The target was the Phage-Barnase-EndoU-ColicinE5/D-RelE like nuclease 2 domain-containing protein from Cyanophyceae.

Target sequence: MTDTVNSLNGIPIRLPDERWQHIIQRHADIADRKDLVLGAIAAPERLLAGNEGALMAIQTLEIGKWLVVIYKETQQDGFVVTAFSTRKANSLNRRQQLWL

Starting antibody Fv, with heavy (HC) and light (LC) chains each numbered sequentially: VH: EVQLVESGGGLVQPGGSLRLSCAASGFTVSNSYIHWVRQAPGKGLEWVASIFPARSSTSYADSVKGRFTISADTSKNTAYLQMNSLRAEDTAVYYCARTQIKVSPSYVWAYLYWGQGTLVTVSS VL: DIQMTQSPSSLSASVGDRVTITCRASQSIGRPLAWYQQKPGKAPKLLIYSVDSLASGVPSRFSGSRSGTDFTLTISSLQPEDFATYYCQQSYNNRLTFGQGTKVEIK

Backbone model:
């Protein structure tokens, strides 16, 4: 089973159940927030340049804590690479802002 | 194919009001970051306002805060700039622009795609 | 706030000349720097994005480079259609910032 959401470019971004299980095994604190992961891709608060052509969608979880969703896309489709929470604002602020 | 078509410019007296439209095609305004940028005669480009409708996020240049309102009607795929309390220094060509995001296997970047502009003249 | 200082504000050149335009950022911004060409009565047109990548359909006589906070647009052999005003624009932060423009005029 695979959840899908359209990115800002209108590209379907896949999140297969197997990928989600691997994500939450490493990042258990977001295990109940799959809806926020998909929502961040569709309408991020911030969009940052990731490594190797990846995109980083940012969503506030609480004051001082952010959800980071890393995904890749082509012109036809895309997929979630990983997702995690962070309190390290400086690491995010060093990235190129794609969204103004 | 992406298009932005501005309309609604014209001659208006100081203190008057005018609403500009930016009709979009080839993409969905609701999921786009849309900007108004103006250019006074013989001058450079000045950012005016931006909207991201999906999050109801707006921002304004200090020179227009309290007088201008950016909005979007997603059912019409159109953004608007409501301009109130117009002044002579608001005389400019007003461009609508969209942030475009390009992705390659190695990197990702953003740039502006521009409409053709609509002229606003504020004069007695 | 990031300021983009463009120089020169204008220049006169002949067809065939090499033209160099500089834009300096007030702080380090990395690679999110674009160049736009604007002809009278027309909307700005993207020439170069990400410092040195040519937009679709832009002739190879246009090139871009960066040294620290200085960004350069070069036209290797000026053509009649290149007489225009050129703007740099940074997209590093959540604000749109344009340089003041450089007008390239016929000598």
């Amino acid at each position: 089973m695979t959840d899908t959401v359209n990115s800002l470019n209108g590209i379907p971004i896949r999140l297969p159940d197997e990928r989600w299980q691997h994500i939450i095994q490493r990042h258990a604190d977001i295990a109940d927030r799959k809806d926020l992961v998909l929502g961040a891709i569709a309408a991020p608060e911030r969009l940052l340049a990731g490594n190797e052509g990846a995109l980083m969608a940012i969503q506030t979880l609480e004051i001082g804590k952010w959800l980071v969703v890393i995904y890749k896309e082509t012109q036809q489709d895309g997929f979630v690479v990983t997702a995690f929470s962070t309190r390290k604002a400086n690491s995010l602020n060093r990235r190129q802002q794609l969204w103004l | 194919e992406v298009q932005l078509v501005e309309s609604g410019g014209g001659l208006v007296q100081p203190g008057g009001s005018l609403r500009l439209s930016c009709a979009a095609s080839g993409f969905t305004v609701s999921n786009s970051y849309i900007h108004w940028v103006r250019q006074a005669p013989g001058k450079g480009l000045e950012w005016v306002a931006s909207i991201f409708p999906a999050r109801s996020s707006t921002s304004y240049a200090d020179s227009v805060k309290g007088r201008f309102t950016i909005s979007a009607d997603t059912s019409k795929n159109t953004a608007y700039l409501q301009m109130n309390s117009l002044r002579a220094e608001d005389t400019a060509v007003y461009y609508c622009a969209r942030t475009q995001i390009k992705v390659s296997p190695s990197y990702v970047w953003a740039y502006l795609y521009w409409g053709q502009g609509t002229l606003v003249t504020v004069s007695s | 706030d990031i300021q983009m200082t463009q120089s020169p504000s204008s220049l006169s050149a002949s067809v065939g000349d090499r033209v160099t335009i500089t834009c300096r950022a007030s702080q380090s911004i990395g690679r999110p720097l674009a160049w736009y060409q604007q002809k009278p009565g027309k909307a700005p047109k993207l020439l170069i994005y990400s410092v040195d990548s040519l937009a679709s359909g832009v002739p190879s006589r246009f090139s871009g480079s960066r040294s620290g906070t200085d960004f350069t647009l070069t036209i290797s052999s000026l053509q009649p259609e290149d007489f225009a005003t050129y703007y740099c624009q940074q997209s590093y932060n959540n604000r749109l910032t344009f340089g003041q423009g450089t007008k390239v005029e016929i000598k």

All structures and changes in binding described here were predicted by computation, and none was observed experimentally.

Once HC Thr99 to Leu and LC Pro32 to Lys were introduced, the antibody became a far weaker predicted binder, and the starting design remained the baseline. HC Leu99 lost the threonine's packing against target Trp99, while LC Lys32 traded the proline's contact with target Gln96 for a hydrogen bond to the target Leu98 backbone. The pose shifted and other contacts broke, suggesting a disturbance beyond these sites.

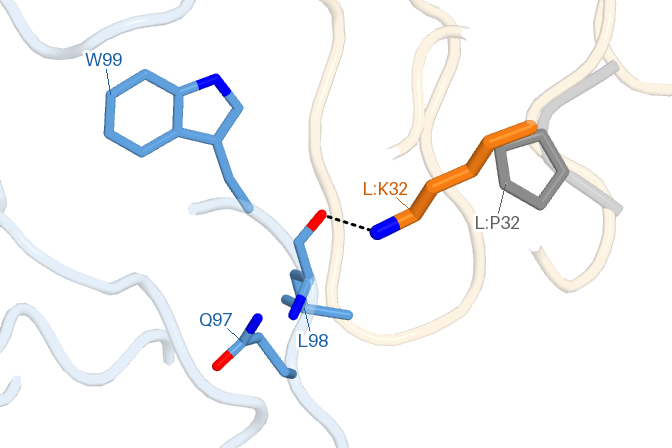
LC Pro32 to Lys near target Gln97, Leu98 and Trp99, with the old binder laid onto the new pose, the old side chain gray, the new one orange and target residues blue. Here and below, any dashes link polar atoms that lie close in one sampled model; the text counts only contacts that most of the models share.

The second step combined HC His35 to Met, Arg55 to His and Ala110 to Phe with LC Asn94 to Val, and its predicted effect was strongly unfavorable. No reliable pose emerged. HC Arg55 had formed a salt bridge with target Glu45, which a shorter, mostly neutral histidine would struggle to keep, although the cause was not isolated.

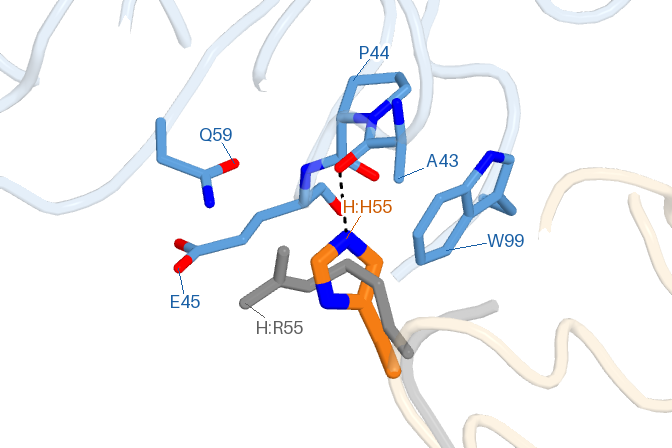
HC Arg55 to His near target Ala43, Pro44 and Glu45.

The complex bearing HC Tyr33 to Arg and Phe52 to Tyr was predicted to be tighter, and it became the baseline. In CDR-H1, HC Arg33 preserved the packing against target Trp99 and Leu100 and the hydrogen bond to the latter's backbone. In CDR-H2, HC Tyr52 still lay against target Trp99 and now hydrogen-bonded to it and to the target Pro44 backbone. Side chains offering both a packing surface and a polar tip appeared to suit this patch.

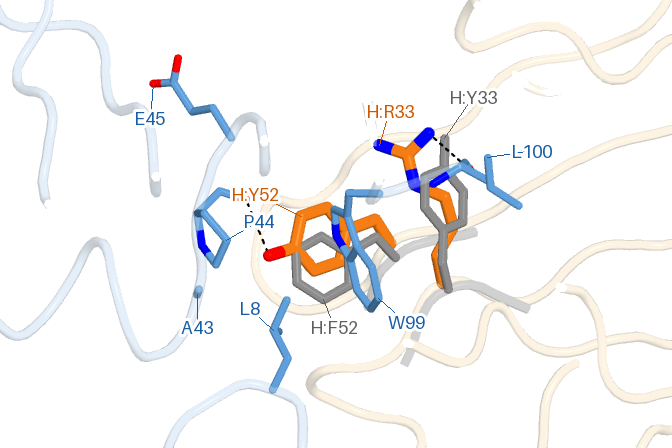
HC Phe52 to Tyr and Tyr33 to Arg near target Pro44, Trp99 and Leu100.

Against the target, the variant with HC Val103 to Pro, HC Trp109 to Ala and LC Ala55 to Glu performed worse than the baseline in the prediction. HC Pro103 kept the valine's contacts with target Leu55 and Glu73, and the other sites had contributed little directly. Losses elsewhere, including the hydrogen bond from HC Tyr52 to target Trp99, suggested an indirect effect.

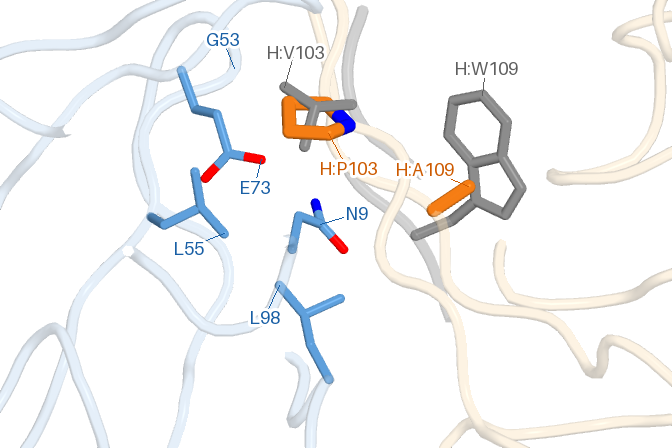
HC Val103 to Pro and Trp109 to Ala near target Leu55, Glu73 and Leu98.

With HC Asn31 to Asp, Val103 to Thr and Tyr111 to Ser in place, predicted binding weakened. HC Thr103 retained target Glu73 but lost target Leu55, plausibly because a hydroxyl suits a leucine surface less well than a methyl does. The other two sites only grazed the target.

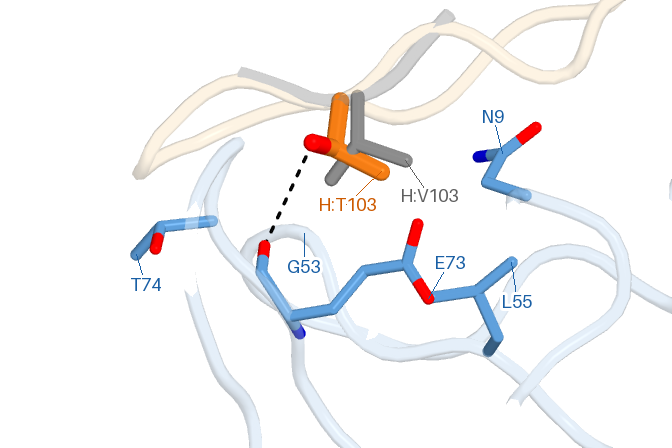
HC Val103 to Thr near target Leu55 and Glu73.

For HC Tyr52 to Arg, Thr99 to Ser and Val108 to Pro with LC Ser91 to Gly, the computed effect was highly unfavorable. The variant could not be placed with confidence. All the replaced residues had packed against the target's hydrophobic C-terminal stretch, Leu98 to Leu100, so several supports may have been removed together.

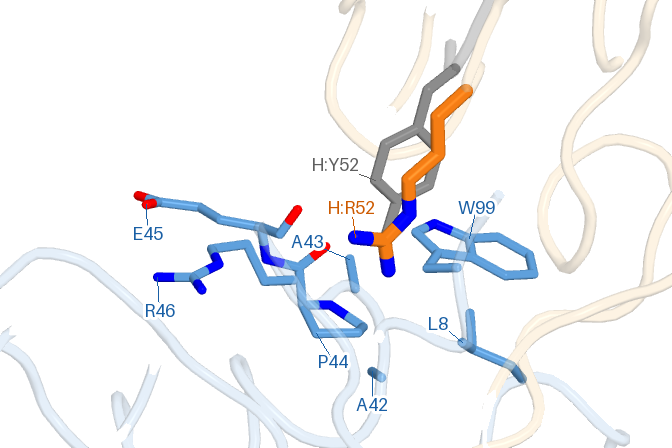
HC Tyr52 to Arg near target Pro44 and Trp99, with the variant laid onto the earlier design's pose.

The complex carrying HC Tyr52 to Val, Ser104 to Leu and Ala110 to Thr with LC Ser91 to Gln was likely much looser than the baseline. Its pose was unresolved. Valine could not supply the side-chain hydrogen bonds of HC Tyr52, and the larger LC Gln91 may have crowded target Leu100.

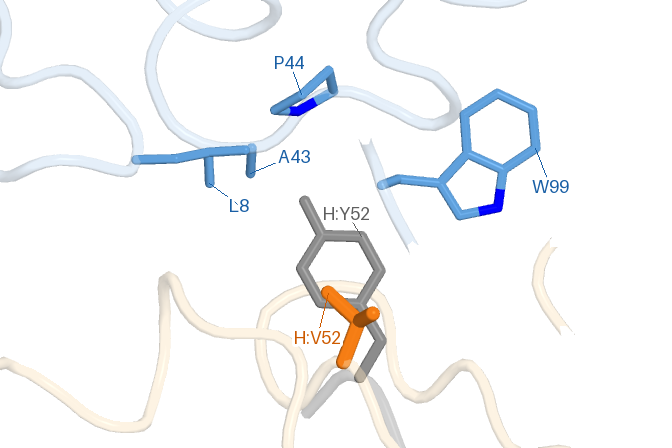
HC Tyr52 to Val near target Leu8, Pro44 and Trp99.

The variant with HC Ser32 to Val, Ile101 to Trp and Tyr111 to Met plus LC Asn94 to Lys performed far worse in the model. No dependable pose was found. HC Ile101 had fitted against target Leu47 and Trp99 while its backbone bonded to target Asn9, a setting perhaps too confined for an indole. LC Asn94 had also hydrogen-bonded to target Gln97.

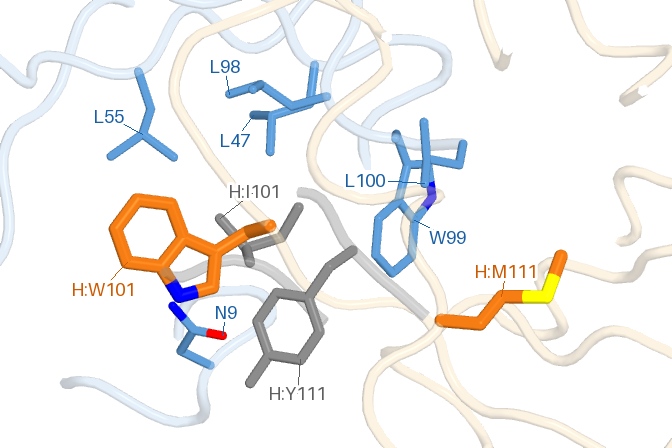
HC Ile101 to Trp and Tyr111 to Met near target Asn9, Leu47 and Trp99, with the variant laid onto the earlier design's pose.

Once HC Thr99 to Val, Ser106 to Asp, Trp109 to Arg and Ala110 to Leu were introduced into CDR-H3, predicted binding fell sharply. HC Val99 only brushed target Trp99 and Leu100, where threonine had packed, and HC Asp106 lost the serine's main-chain hydrogen bond to target Gly53. HC Leu110 still met target Leu98, but the loop seemed less well seated.

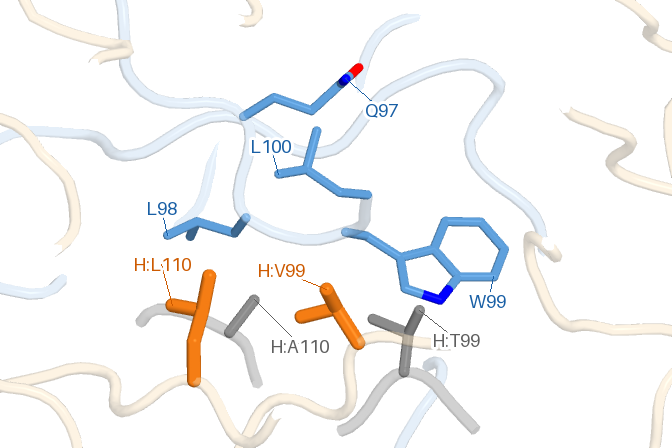
HC Thr99 to Val and Ala110 to Leu near target Leu98, Trp99 and Leu100.

The next step applied HC Thr99 to Val, Ser106 to Asp and Ala110 to Leu alone, and the predicted effect was again strongly unfavorable. None of the new residues held a stable contact, and HC Val103 lost target Leu55. The arginine at HC 109 was therefore not required for the preceding decline.

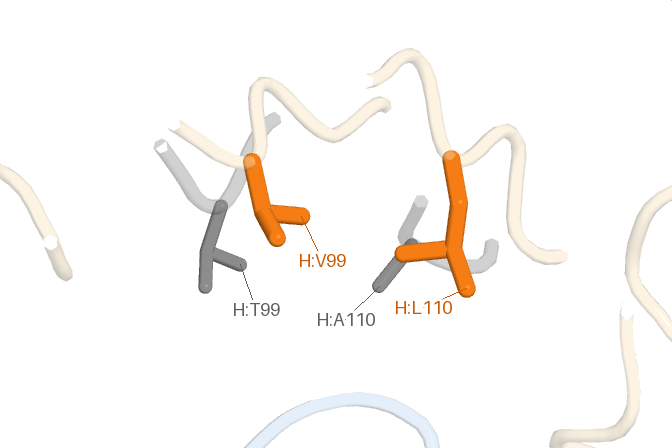
HC Thr99 to Val and Ala110 to Leu, with the old binder laid onto the new pose and no target residue near enough to draw.

The complex with HC Tyr52 to Asn, HC Pro105 to Val, LC Ser91 to Val and LC Leu96 to Phe was expected to be far looser. No trustworthy pose was available to explain this. Asparagine lacks the ring that HC Tyr52 had laid against target Trp99, and both LC mutations enlarged residues already touching target Leu100.

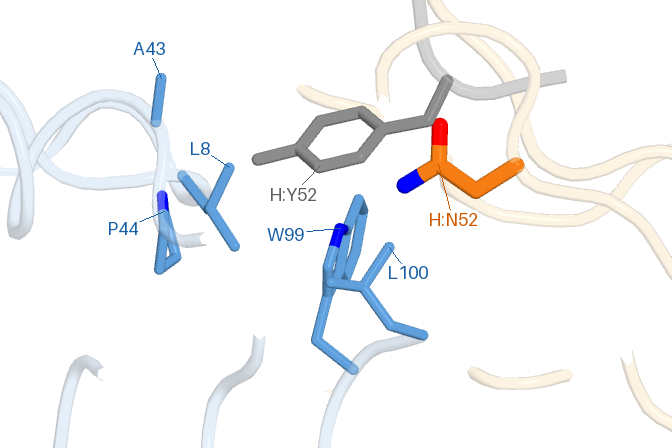
HC Tyr52 to Asn near target Pro44, Trp99 and Leu100.

The variant with HC Ser106 to Gln, HC Val108 to His, LC Ser91 to Met and LC Asn93 to Leu was predicted to perform much worse than the baseline. HC His108 kept the valine's packing and added hydrogen bonds to the backbone of target Gly53 and Ala54. However, HC Gln106 lost its bond to target Gly53, and LC Met91, HC Thr99 and HC Ala110 no longer packed against target Leu100 or Leu98. These losses apparently outweighed the local gain.

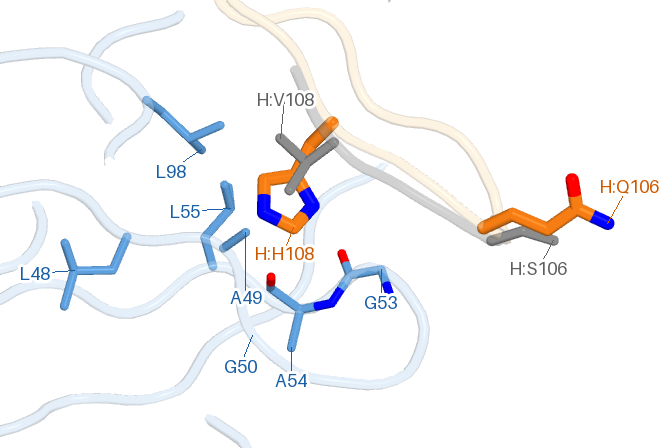
HC Val108 to His and Ser106 to Gln near target Gly53, Ala54 and Leu55.

Once HC Tyr52 to Met, Thr99 to Leu, Lys102 to Ile and Trp109 to Ala were introduced, the antibody became a tighter predicted binder and the new baseline. The pose shifted. HC Met52 exchanged the tyrosine's hydrogen bonds for packing against target Leu8 and Leu100, a fitting environment for a flexible nonpolar chain. HC Leu99 and Ala109 both contacted target Trp99, while HC Ile102 remained unengaged. HC Arg33 moved from target Trp99 toward Leu8, and HC Asn31 gained bonds to the backbone of target Asn6 and Ala42. Because HC Leu99 and Ala109 had each appeared in weaker variants, their value probably depended on context.

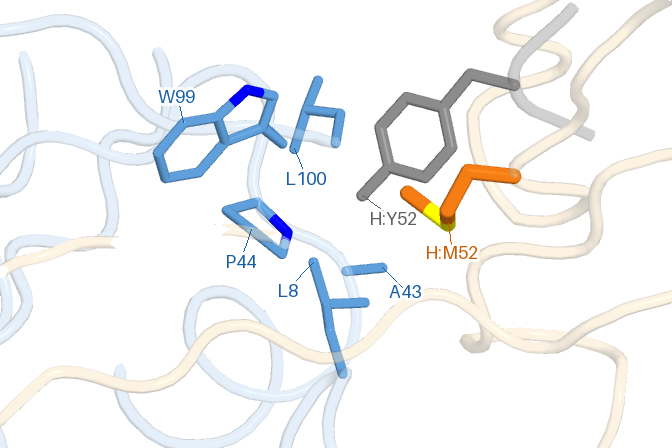
HC Tyr52 to Met near target Leu8, Trp99 and Leu100.

For HC Met52 to Tyr, HC Ser106 to Asn and LC Pro32 to Lys, the computed effect was favorable, and all were carried into the baseline. HC Tyr52 kept the methionine's leucine contacts and regained the bond to the target Pro44 backbone. LC Lys32 packed against target Trp99, which proline had not reached, as suits a long cationic chain beside an indole. HC Asn106, like the serine, made no lasting contact. The gain came despite loss of the salt bridge between HC Arg55 and target Glu45.

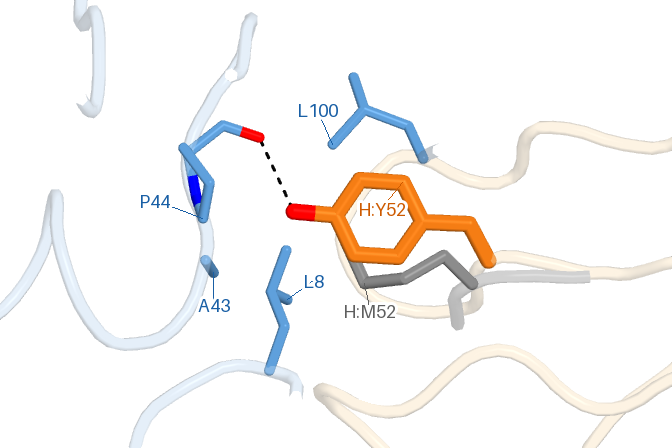
HC Met52 to Tyr near target Leu8, Pro44 and Leu100.

The complex bearing HC Arg33 to Lys, HC Arg55 to Gln and LC Asn94 to Leu was likely far looser than the baseline. HC Gln55 and LC Leu94 both gained contacts, around target Pro44 and Trp99 respectively. HC Lys33, however, only packed against target Trp99, giving up the arginine's bond to that residue's backbone and its contacts with target Leu8 and Leu100. HC Asn31 also lost its bonds to target Asn6 and Ser7. Positive charge alone seemed insufficient at HC 33.

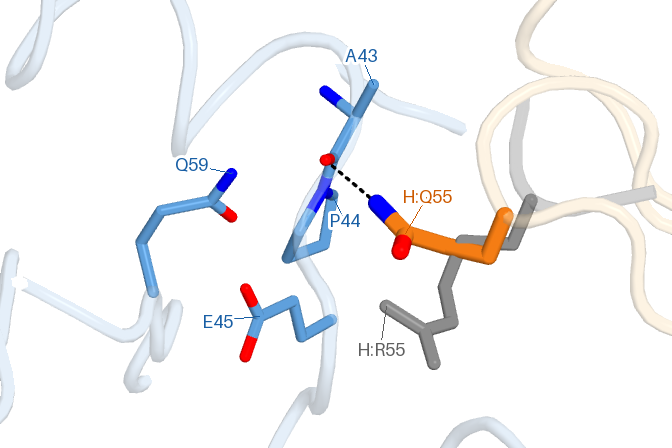
HC Arg55 to Gln near target Ala43, Pro44 and Glu45.

Against the target, the HC Ser32 to Thr, Tyr52 to Phe and Tyr107 to His variant performed far worse in the prediction. Lacking a hydroxyl, HC Phe52 lost the bond to target Pro44. HC His107 kept backbone bonds to target Gly53 and Ala54 but lost the tyrosine's bond to target Gly50 and its packing against target Ala49 and Trp99, perhaps through shorter reach. HC Thr32, like the serine, merely grazed target Leu8.

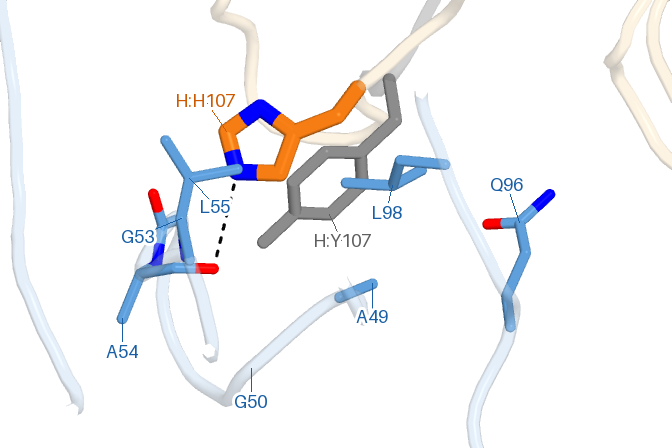
HC Tyr107 to His near target Ala49, Gly50, Gly53 and Ala54.

With HC Arg33 to Tyr, Gln100 to Asn, Tyr107 to Asn and Ala109 to Arg introduced, predicted binding became much weaker. The pose could not be established. Asparagine was unlikely to replace the broad aromatic contact of HC Tyr107, and HC Arg109 placed a large charged group where alanine had fitted against target Trp99.

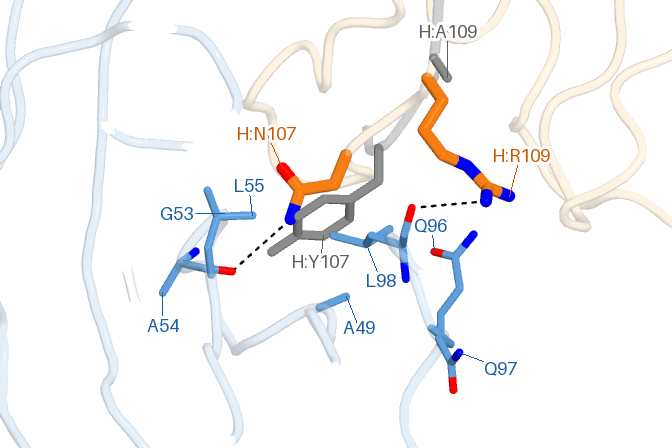
HC Tyr107 to Asn and Ala109 to Arg near target Ala49, Gly53 and Leu98.

For HC Gln100 to Leu, Ile101 to Glu and Val108 to Leu, the predicted effect was strongly unfavorable. No credible pose resulted. HC Gln100 had rested against the polar target Asn9 and HC Ile101 against the hydrophobic target Trp99, so reversing their polarities may have mismatched both surfaces.

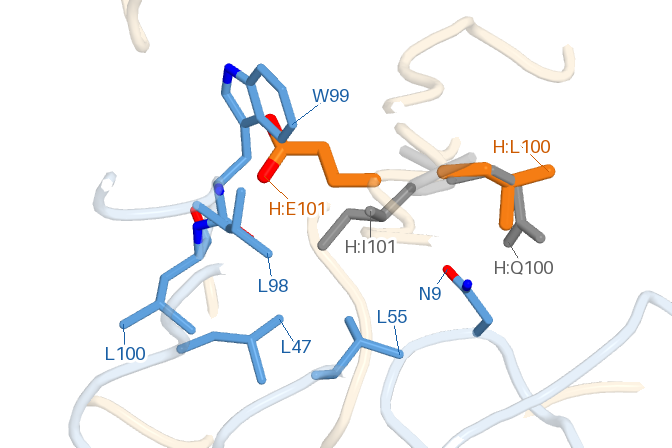
HC Ile101 to Glu and Gln100 to Leu near target Asn9 and Trp99, with the variant laid onto the earlier design's pose.

The best design was that of the fourteenth step, which had a confidently modelled interface and far better predicted binding than the start. It carried HC Tyr33 to Arg, Phe52 to Tyr, Thr99 to Leu, Lys102 to Ile, Ser106 to Asn and Trp109 to Ala, together with LC Pro32 to Lys.

Final sequence: VH: EVQLVESGGGLVQPGGSLRLSCAASGFTVSNSRIHWVRQAPGKGLEWVASIYPARSSTSYADSVKGRFTISADTSKNTAYLQMNSLRAEDTAVYYCARLQIIVSPNYVAAYLYWGQGTLVTVSS VL: DIQMTQSPSSLSASVGDRVTITCRASQSIGRKLAWYQQKPGKAPKLLIYSVDSLASGVPSRFSGSRSGTDFTLTISSLQPEDFATYYCQQSYNNRLTFGQGTKVEIK

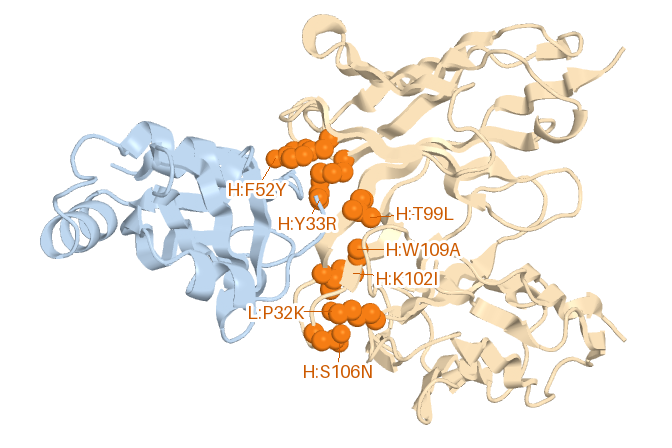
The whole final complex, with the target pale blue, the binder pale orange and side chains differing from the start as orange spheres.

Overall, the predictions favored enclosing target Trp99 with a nonpolar HC Ile101, a small HC Ala109, an aromatic HC Tyr107 and a long LC Lys32, supported by backbone hydrogen bonds from LC Ser91 and Asn93. Target Leu8 and Leu100 were best covered by arginine at HC 33 and a large packing residue at HC 52, either tyrosine or methionine, while target Leu55 suited a nonpolar HC Val103. Exposed target backbone called for polar partners: HC Asn31 at target Asn6, Ser7 and Ala42, HC Tyr52 at target Pro44, HC Arg98 at target Asn9, and HC Tyr107 at target Gly50, Gly53 and Ala54. The salt bridge to target Glu45 appeared dispensable.

The predictions disfavored designs with short or charged residues at HC 52, bulky or acidic residues at HC 101, smaller replacements for HC Tyr107, or substitutions at HC Ala110 or LC Ser91. Because every mutation was tested alongside others, these preferences remained inferences rather than isolated effects.